Designing a nanobody against a RelE/StbE family toxin

The target is an addiction module toxin of the RelE/StbE family from Thermodesulfobacteriota.

Target sequence: MYALRFSTAALKALRKASPDVAGRIRTKLDELAQDPFAAPNVKKLTNHPGYRLRVGDWRVLYLIQQEEVVIQVVEIGQRKEVYR

Starting nanobody, numbered sequentially along the chain: QVQLVESGGGSVQAGGSLRLSCAASGSTLDDLAVGWFRQAPGKEREGVAALSSIIGMTYYANSVKGRFTVSLDNAKNTVYLQMNSLKPEDTALYYCAARESSWAISLRPSFYDYWGQGTQVTVSA

All structures and binding outcomes here are computed predictions, and none comes from an assay.

Problem: The binder's CDR3 receives Trp103 to Pro and Arg108 to Gly. Trp103 shares a backbone hydrogen bond with target Phe6 and lies against Phe6, Ser7, Thr8 and Leu11, while Arg108 rests on target Val69. Is the predicted effect beneficial, detrimental or neutral?

Solution: Strongly detrimental. No reliable pose emerges, and the starting nanobody remains the working design. Two large contacting side chains disappear together, so neither loss can be singled out.

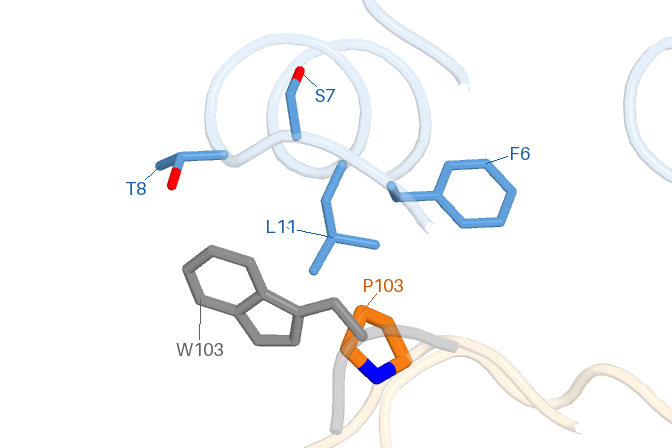
Trp103 to Pro, overlaid on the earlier pose near target Phe6, Ser7, Thr8 and Leu11, with the old side chain gray, the new one orange and target residues blue. Only one of the repeated predictions is pictured each time, with dashes for its possible hydrogen bonds; the text counts only contacts that most of the models share.

Problem: The binder takes Gly56 to Glu and Met57 to Asp in CDR2, plus Ser106 to Tyr and Leu107 to Gly in CDR3. Gly56 hydrogen-bonds through its backbone to target Arg26, and Met57 touches target Leu4, Arg26 and Asp30. Ser106 meets target Ala3, and Leu107 grazes target Met1. Would the modelled grip tighten or loosen?

Solution: Loosen, greatly. The complex has no dependable arrangement, and the mutations are dropped. Two new acids near target Asp30 may repel it, though any of the four changes could contribute.

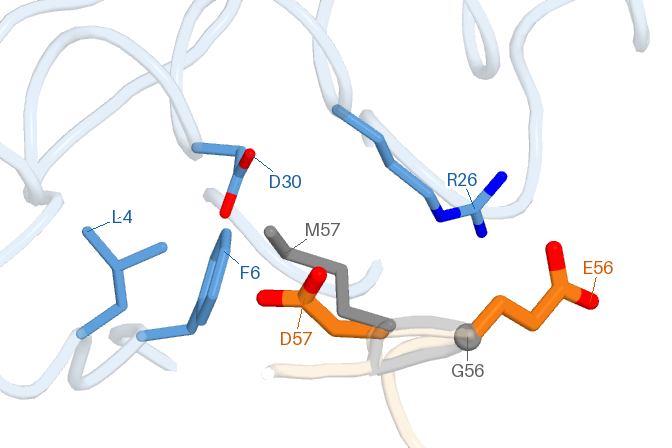
Met57 to Asp and Gly56 to Glu, overlaid on the earlier pose near target Leu4, Phe6, Arg26 and Asp30.

Problem: Binder Gly56, with its backbone hydrogen bond to target Arg26, now changes alone. Does Gly56 to Thr make a better predicted binder?

Solution: No, a far worse one, with no trustworthy pose, so glycine stays. This part of CDR2 probably needs glycine's backbone freedom or lacks room for a side chain.

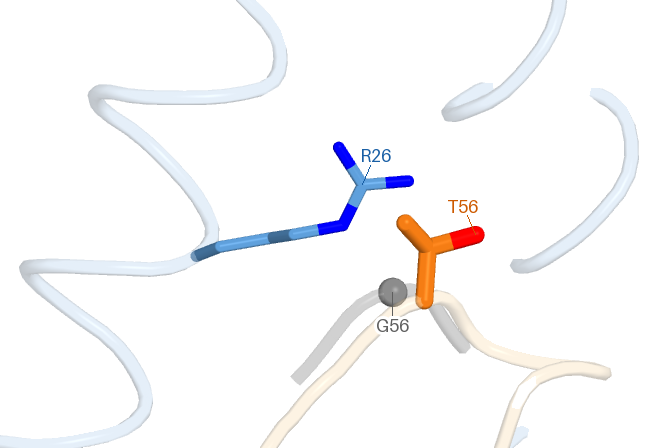
Gly56 to Thr, with target Arg26.

Problem: The binder receives Trp103 to Pro and Ala104 to Thr. Trp103 covers target Phe6 through Thr8 and Leu11, and Ala104 leans on target Arg5. Is predicted binding increased, decreased or unchanged?

Solution: Greatly increased, and this becomes the working design. Pro103 retains the backbone bond and packing with target Phe6, Thr104 brushes target Ala3, Leu4 and Arg5, and binder Met57 now reaches Phe6. Proline may stiffen the loop, and threonine favors an extended backbone, which could suit pairing with the target's strand. Proline is evidently tolerated here, so the first design's trouble may lie with Gly108 or the absence of Thr104.

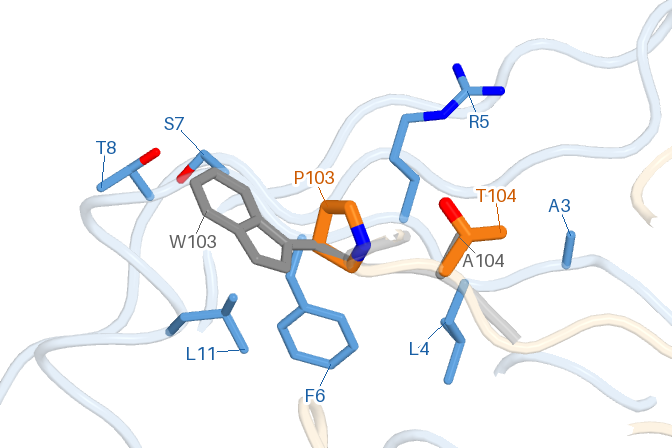
Trp103 to Pro and Ala104 to Thr, with target Ala3 through Thr8 and Leu11.

Problem: The binder's mutations are Met57 to Asp, Thr58 to His, Thr104 to Tyr and Leu107 to Ser. Met57 contacts target Leu4, Phe6, Arg26 and Asp30, and Thr58 has no lasting contact. Thr104 skims target Ala3 through Arg5, and Leu107 skims Met1. Is predicted binding left intact?

Solution: No, it is impaired, and the set is discarded. The nanobody docks differently, with His58 against target Tyr83 and Tyr104 packing and hydrogen-bonding with target His48. Asp57 and Ser107 hold no steady contact. Replacing methionine's oily chain with a charge plausibly helps dislodge the original pose.

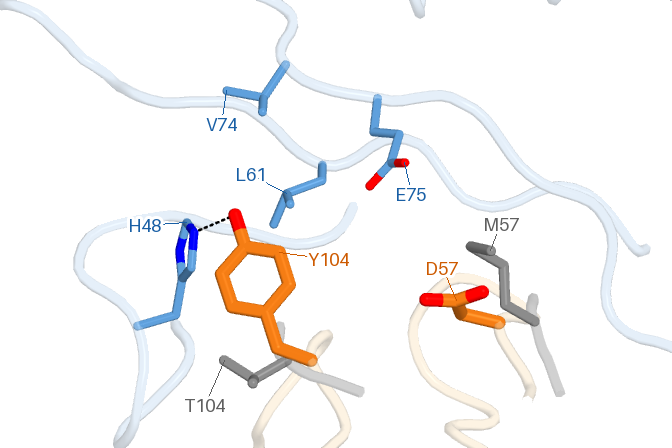
Thr104 to Tyr and Met57 to Asp, with the old binder overlaid on the new pose and target His48, Leu61, Val74 and Glu75 drawn.

Problem: The binder takes Gly56 to Lys and Ile105 to Leu. Gly56 bonds to target Arg26, while Ile105 packs against target Leu4 and pairs with its backbone. Should this be considered a predicted gain-of-binding variant?

Solution: No, it loses heavily, has no credible pose and is set aside. Lysine brings bulk and positive charge toward target Arg26, and leucine favors a strand shape less than isoleucine does. Either could matter.

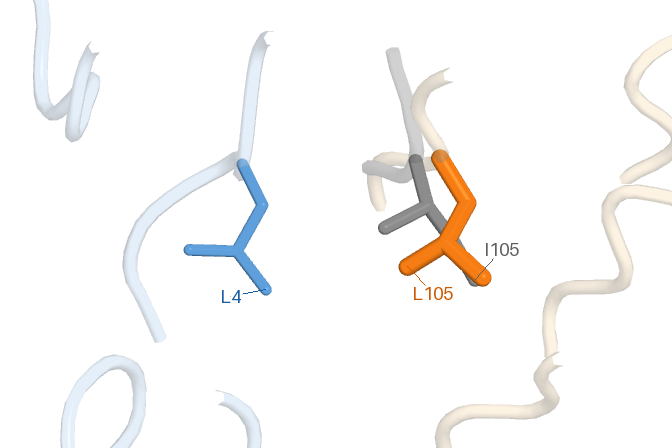
Ile105 to Leu, overlaid on the earlier pose beside target Leu4.

Problem: In CDR3, the binder receives Thr104 to Gly and Phe111 to Ala. Thr104 lightly touches target Ala3 through Arg5, and Phe111 sits on target Ala3 and Val70. Which label fits the prediction: beneficial, detrimental or neutral?

Solution: Detrimental, by a wide margin. No convincing pose forms, and the working design stands. Glycine may slacken the loop, while alanine gives up a broad hydrophobic surface.

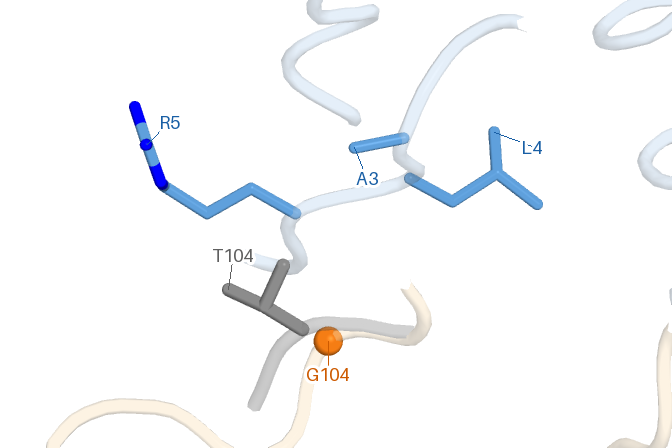
Thr104 to Gly, overlaid on the earlier pose near target Ala3, Leu4 and Arg5.

Problem: In CDR2, the binder receives Ile54 to Thr and Tyr59 to Glu. The Ile54 backbone bonds to target Arg15. Tyr59 lies against target Met1, Leu4 and Asp30 and hydrogen-bonds to the backbone of target Tyr2. Would the computed hold tighten or loosen?

Solution: Loosen, sharply. The pose becomes uncertain, and neither mutation is kept. Glutamate probably suits a largely nonpolar patch bordered by an acid poorly, although Thr54 may share the blame.

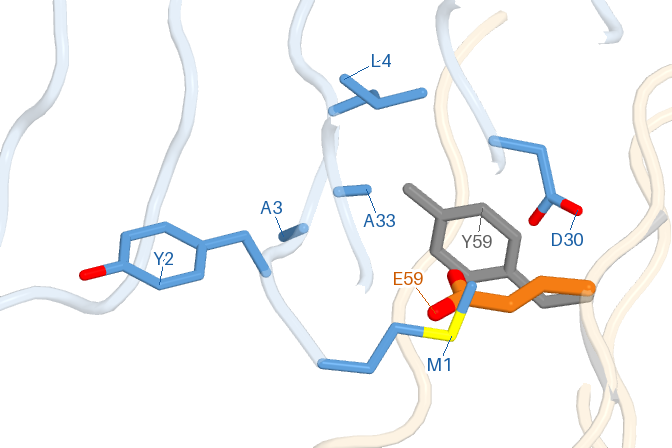
Tyr59 to Glu, overlaid on the earlier pose near target Met1 through Leu4, Asp30 and Ala33.

Problem: The binder takes Ile55 to Leu and Ser106 to Gly. Ile55 packs against target Phe6 and bonds through its backbone to target Arg26, while Ser106 rests on target Ala3. Is this predicted to be a better binder?

Solution: No, a worse one, and it is not adopted. Leu55 keeps both interactions, but Gly106 hardly reaches target Ala3. Binder Ile54 trades its bond to target Arg15 for packing on Leu11, and binder Met57 leaves target Asp30. These small rearrangements may add up to a poorer fit.

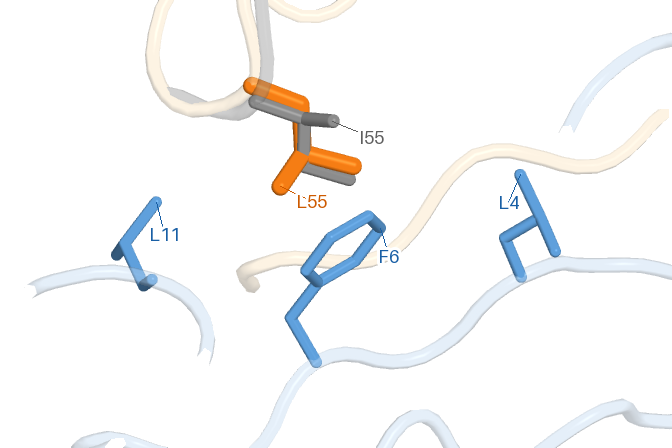
Ile55 to Leu, with target Leu4, Phe6 and Leu11.

Problem: The binder receives Gly56 to Ala and Phe111 to Leu. Gly56 bonds to target Arg26, and Phe111 covers target Ala3 and Val70. Does expected binding increase, decrease or stay unchanged?

Solution: It decreases greatly, so both old residues stay. The pose shifts, with Ala56 still bonded to target Arg26 and Leu111 only grazing target Ala3. Even a methyl group may strain position 56, and leucine seems not to replace the ring's packing.

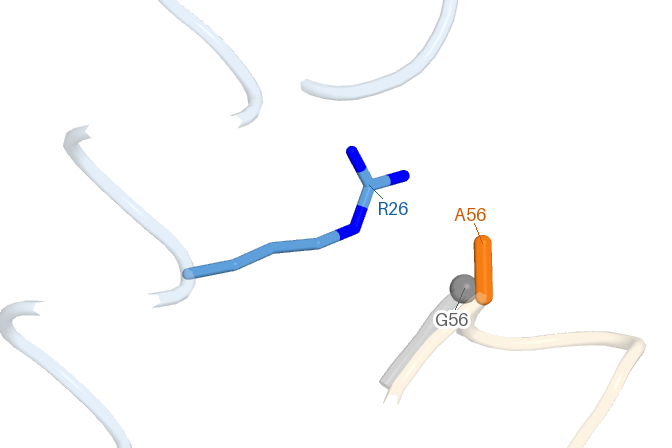
Gly56 to Ala, with target Arg26.

Problem: The binder's mutations are Tyr59 to Trp and Arg108 to Pro. Tyr59 contacts target Met1, Tyr2, Leu4 and Asp30, and Arg108 lies on target Val69. Does modelled binding survive intact?

Solution: No, it is severely impaired, with no reliable pose, and the pair is dropped. Tryptophan may be too large for its site, or proline may distort CDR3 while removing arginine's reach.

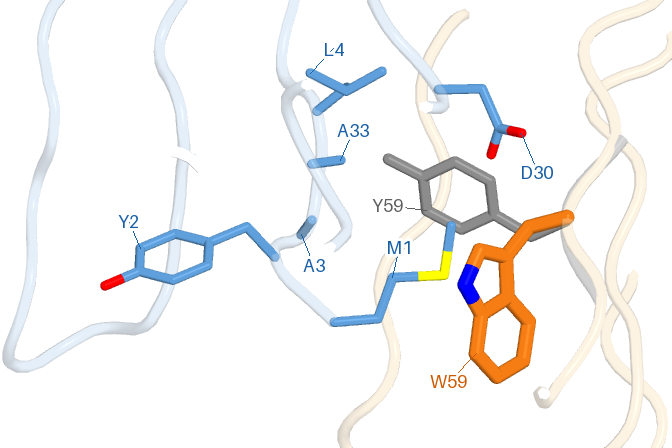
Tyr59 to Trp, overlaid on the earlier pose near target Met1 through Leu4, Asp30 and Ala33.

Problem: The binder takes Ile54 to Val, Thr58 to Gln, Tyr59 to Met and Arg108 to Gly. Ile54 bonds to target Arg15, and Thr58 has no steady partner. Tyr59 contacts target Met1, Tyr2, Leu4 and Asp30, and Arg108 meets target Val69. Is a gain of binding predicted?

Solution: No, a loss, and the working design stands. In a shifted pose, Val54 brushes target Leu11 and Arg15, and Gln58 brushes target Asp30. Met59 keeps only target Met1 and Leu4, and Gly108 has no lasting contact. Reduced contact at 59 and 108 is a plausible cause.

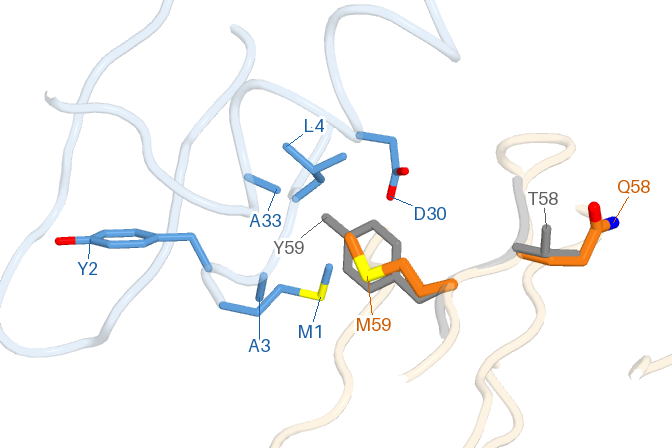
Tyr59 to Met and Thr58 to Gln, with target Met1 through Leu4, Asp30 and Ala33.

Problem: The binder receives Asp30 to Gly in CDR1 and Ile54 to Val in CDR2. Its Asp30 has no steady target contact, and the Ile54 backbone bonds to target Arg15. Is the computed effect beneficial, detrimental or neutral?

Solution: Beneficial, and both mutations enter the working design. Gly30 likewise makes no lasting contact, and Val54 only skims target Leu11 and Arg15. The contacts do not explain the gain.

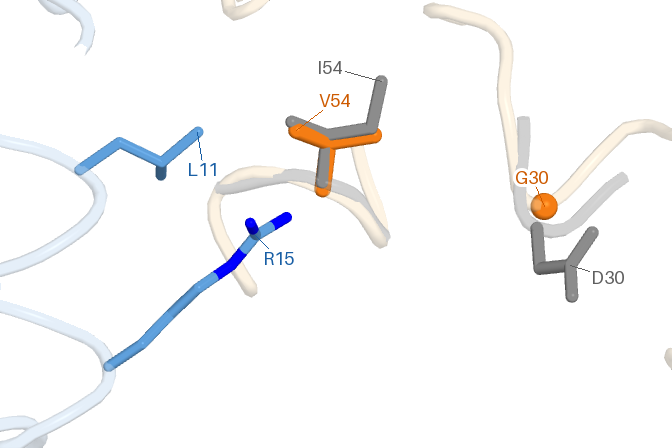
Ile54 to Val and Asp30 to Gly in the binder, with target Leu11 and Arg15.

Problem: The binder takes Ala33 to Ser in CDR1, plus Glu100 to Asp, Ser101 to Asp and Ser102 to Gly in CDR3. None of the old residues steadily touches the target. Would the predicted grip tighten or loosen?

Solution: Tighten, and all four are carried forward. Asp101 forms a salt bridge with target Arg5, while the other three remain without steady contact. Binder Arg99 also comes close to Arg5, so the acid may offset that repulsion, though its contribution is not isolated.

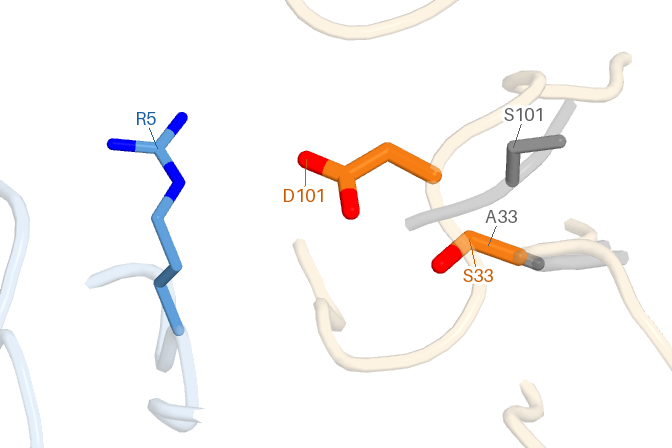
Ser101 to Asp and Ala33 to Ser in the binder, with target Arg5.

Problem: Binder Tyr59 currently packs against target Met1 and Leu4 and hydrogen-bonds to the backbone of target Tyr2. Does Tyr59 to Phe make a better predicted binder?

Solution: Yes, it does, and Phe59 joins the working design. The hydrogen bond goes, but the ring contacts target Met1, Leu4, Asp30 and Ala33. Binder Met57 gains target Phe6 and Leu107 gains Met1, while binder Val54 loses target Leu11. Without its hydroxyl, the ring probably settles more closely into this mostly nonpolar site.

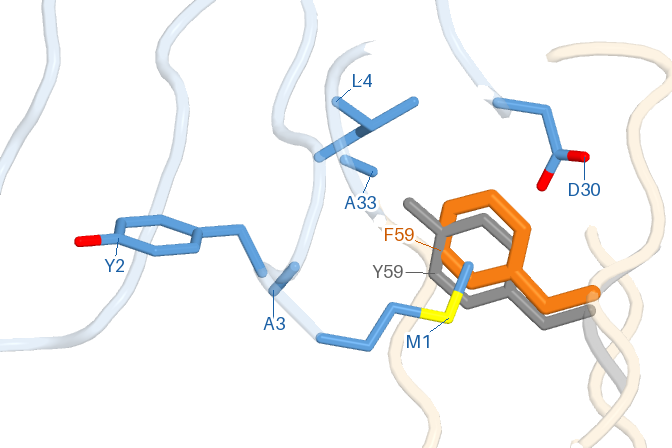
Tyr59 to Phe, with target Met1 through Leu4, Asp30 and Ala33.

Problem: The binder receives Ile105 to Ala and Arg108 to His. Ile105 packs and pairs backbones with target Leu4. Arg108 lies on target Val69 and now hydrogen-bonds to the backbone of target Glu68. Is predicted binding increased, decreased or unchanged?

Solution: Greatly decreased. No dependable pose remains, and the mutations are discarded. Like leucine earlier, alanine lacks isoleucine's strand-favoring branch, and histidine may be too short to reach target Glu68.

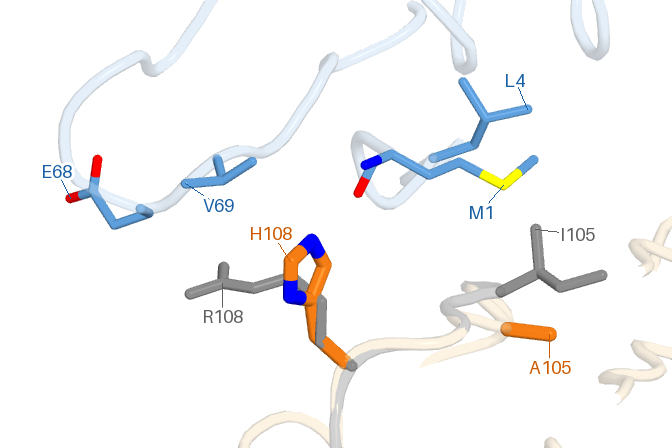
Arg108 to His and Ile105 to Ala, overlaid on the earlier pose near target Met1, Leu4, Glu68 and Val69.

Problem: The binder takes Ser106 to Pro and Phe111 to Ile. Both old residues rest against target Ala3. Is computed binding left intact?

Solution: No, it suffers badly, with no credible pose, and neither change is kept. Proline could disturb the neighboring backbone pairing with target Leu4, and isoleucine may be a poor substitute for a flat ring.

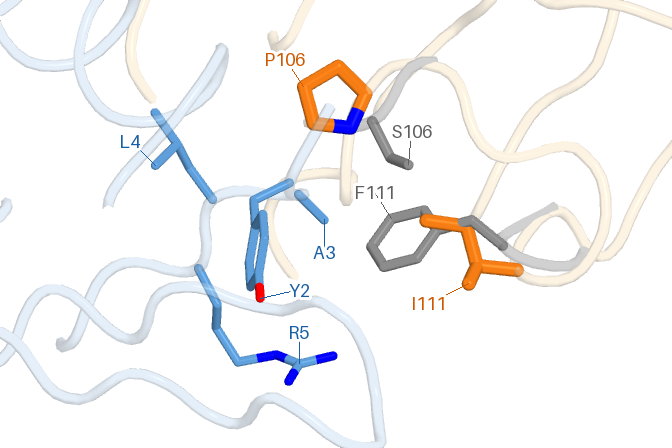
Phe111 to Ile and Ser106 to Pro, overlaid on the earlier pose near target Tyr2 through Arg5.

Problem: The binder receives Pro103 to Leu and Ser106 to Tyr. Pro103 shares a backbone bond with target Phe6, and Ser106 touches target Ala3. Should this count as a predicted gain-of-binding variant?

Solution: No, it loses binding and is set aside. Leu103 keeps the bond and reaches target Leu11, Tyr106 covers target Tyr2 and Ala3, and binder Lys65 bonds to target Gln34. However, binder Ile105 stops packing on target Leu4, and Phe111 leaves Ala3. The larger side chains may gain peripheral contacts at the expense of central ones.

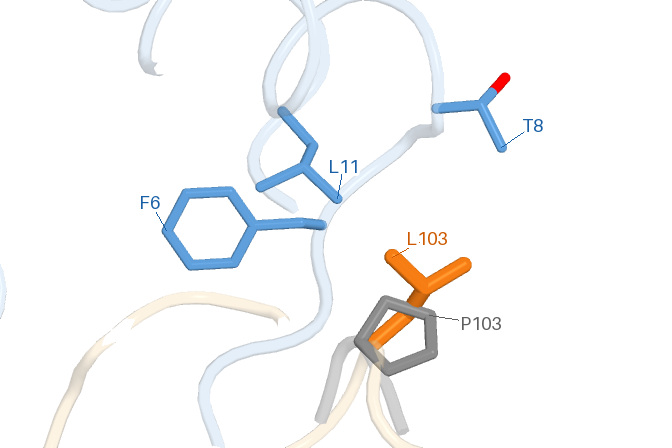
Pro103 to Leu, with target Phe6, Thr8 and Leu11.

The best design overall is the one completed by Tyr59 to Phe. It also carries Asp30 to Gly, Ala33 to Ser, Ile54 to Val, Glu100 to Asp, Ser101 to Asp, Ser102 to Gly, Trp103 to Pro and Ala104 to Thr. It is predicted to bind far better than the start, with a confidently modelled interface.

Final sequence: QVQLVESGGGSVQAGGSLRLSCAASGSTLGDLSVGWFRQAPGKEREGVAALSSVIGMTFYANSVKGRFTVSLDNAKNTVYLQMNSLKPEDTALYYCAARDDGPTISLRPSFYDYWGQGTQVTVSA

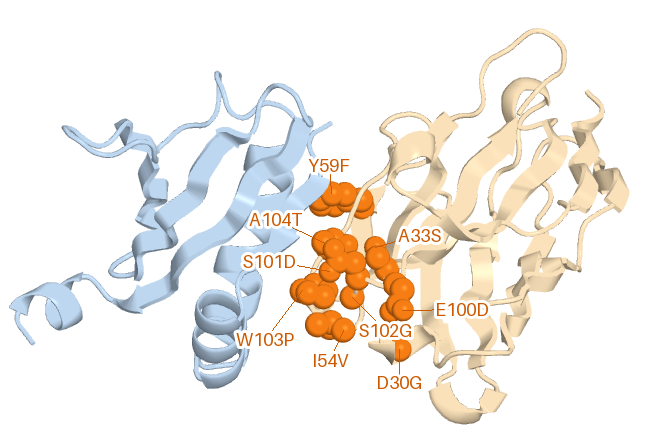
The final complex, with the target pale blue, the binder pale orange and side chains that differ from the start as orange spheres.

The predictions favor a CDR3 that pairs with the target's N-terminal strand, with binder Pro103 and Ile105 bonding to the backbones of target Phe6 and Leu4, and Thr104 against target Arg5. A small Ser106 and an aromatic Phe111 cover target Ala3, Leu107 meets target Met1, and the long Arg108 reaches target Glu68 and Val69. An acid at binder position 101 may help, but its salt bridge is not a steady feature of the final model, where binder Arg99 remains near target Arg5.

In CDR2, they favor backbone bonds from Val54 to target Arg15 and from Ile55 and Gly56 to target Arg26. Hydrophobic Ile55, Met57 and Phe59 cover the surface between the target's strand and helix, around Met1, Leu4, Phe6, Leu29 and Ala33.

The clearest thing to avoid is a side chain at binder position 56. Acids at 57 or 59, tryptophan at 59, and replacements of Ile105, Ser106, Arg108 or Phe111 also appear only in designs with weaker predicted binding, though always alongside other mutations.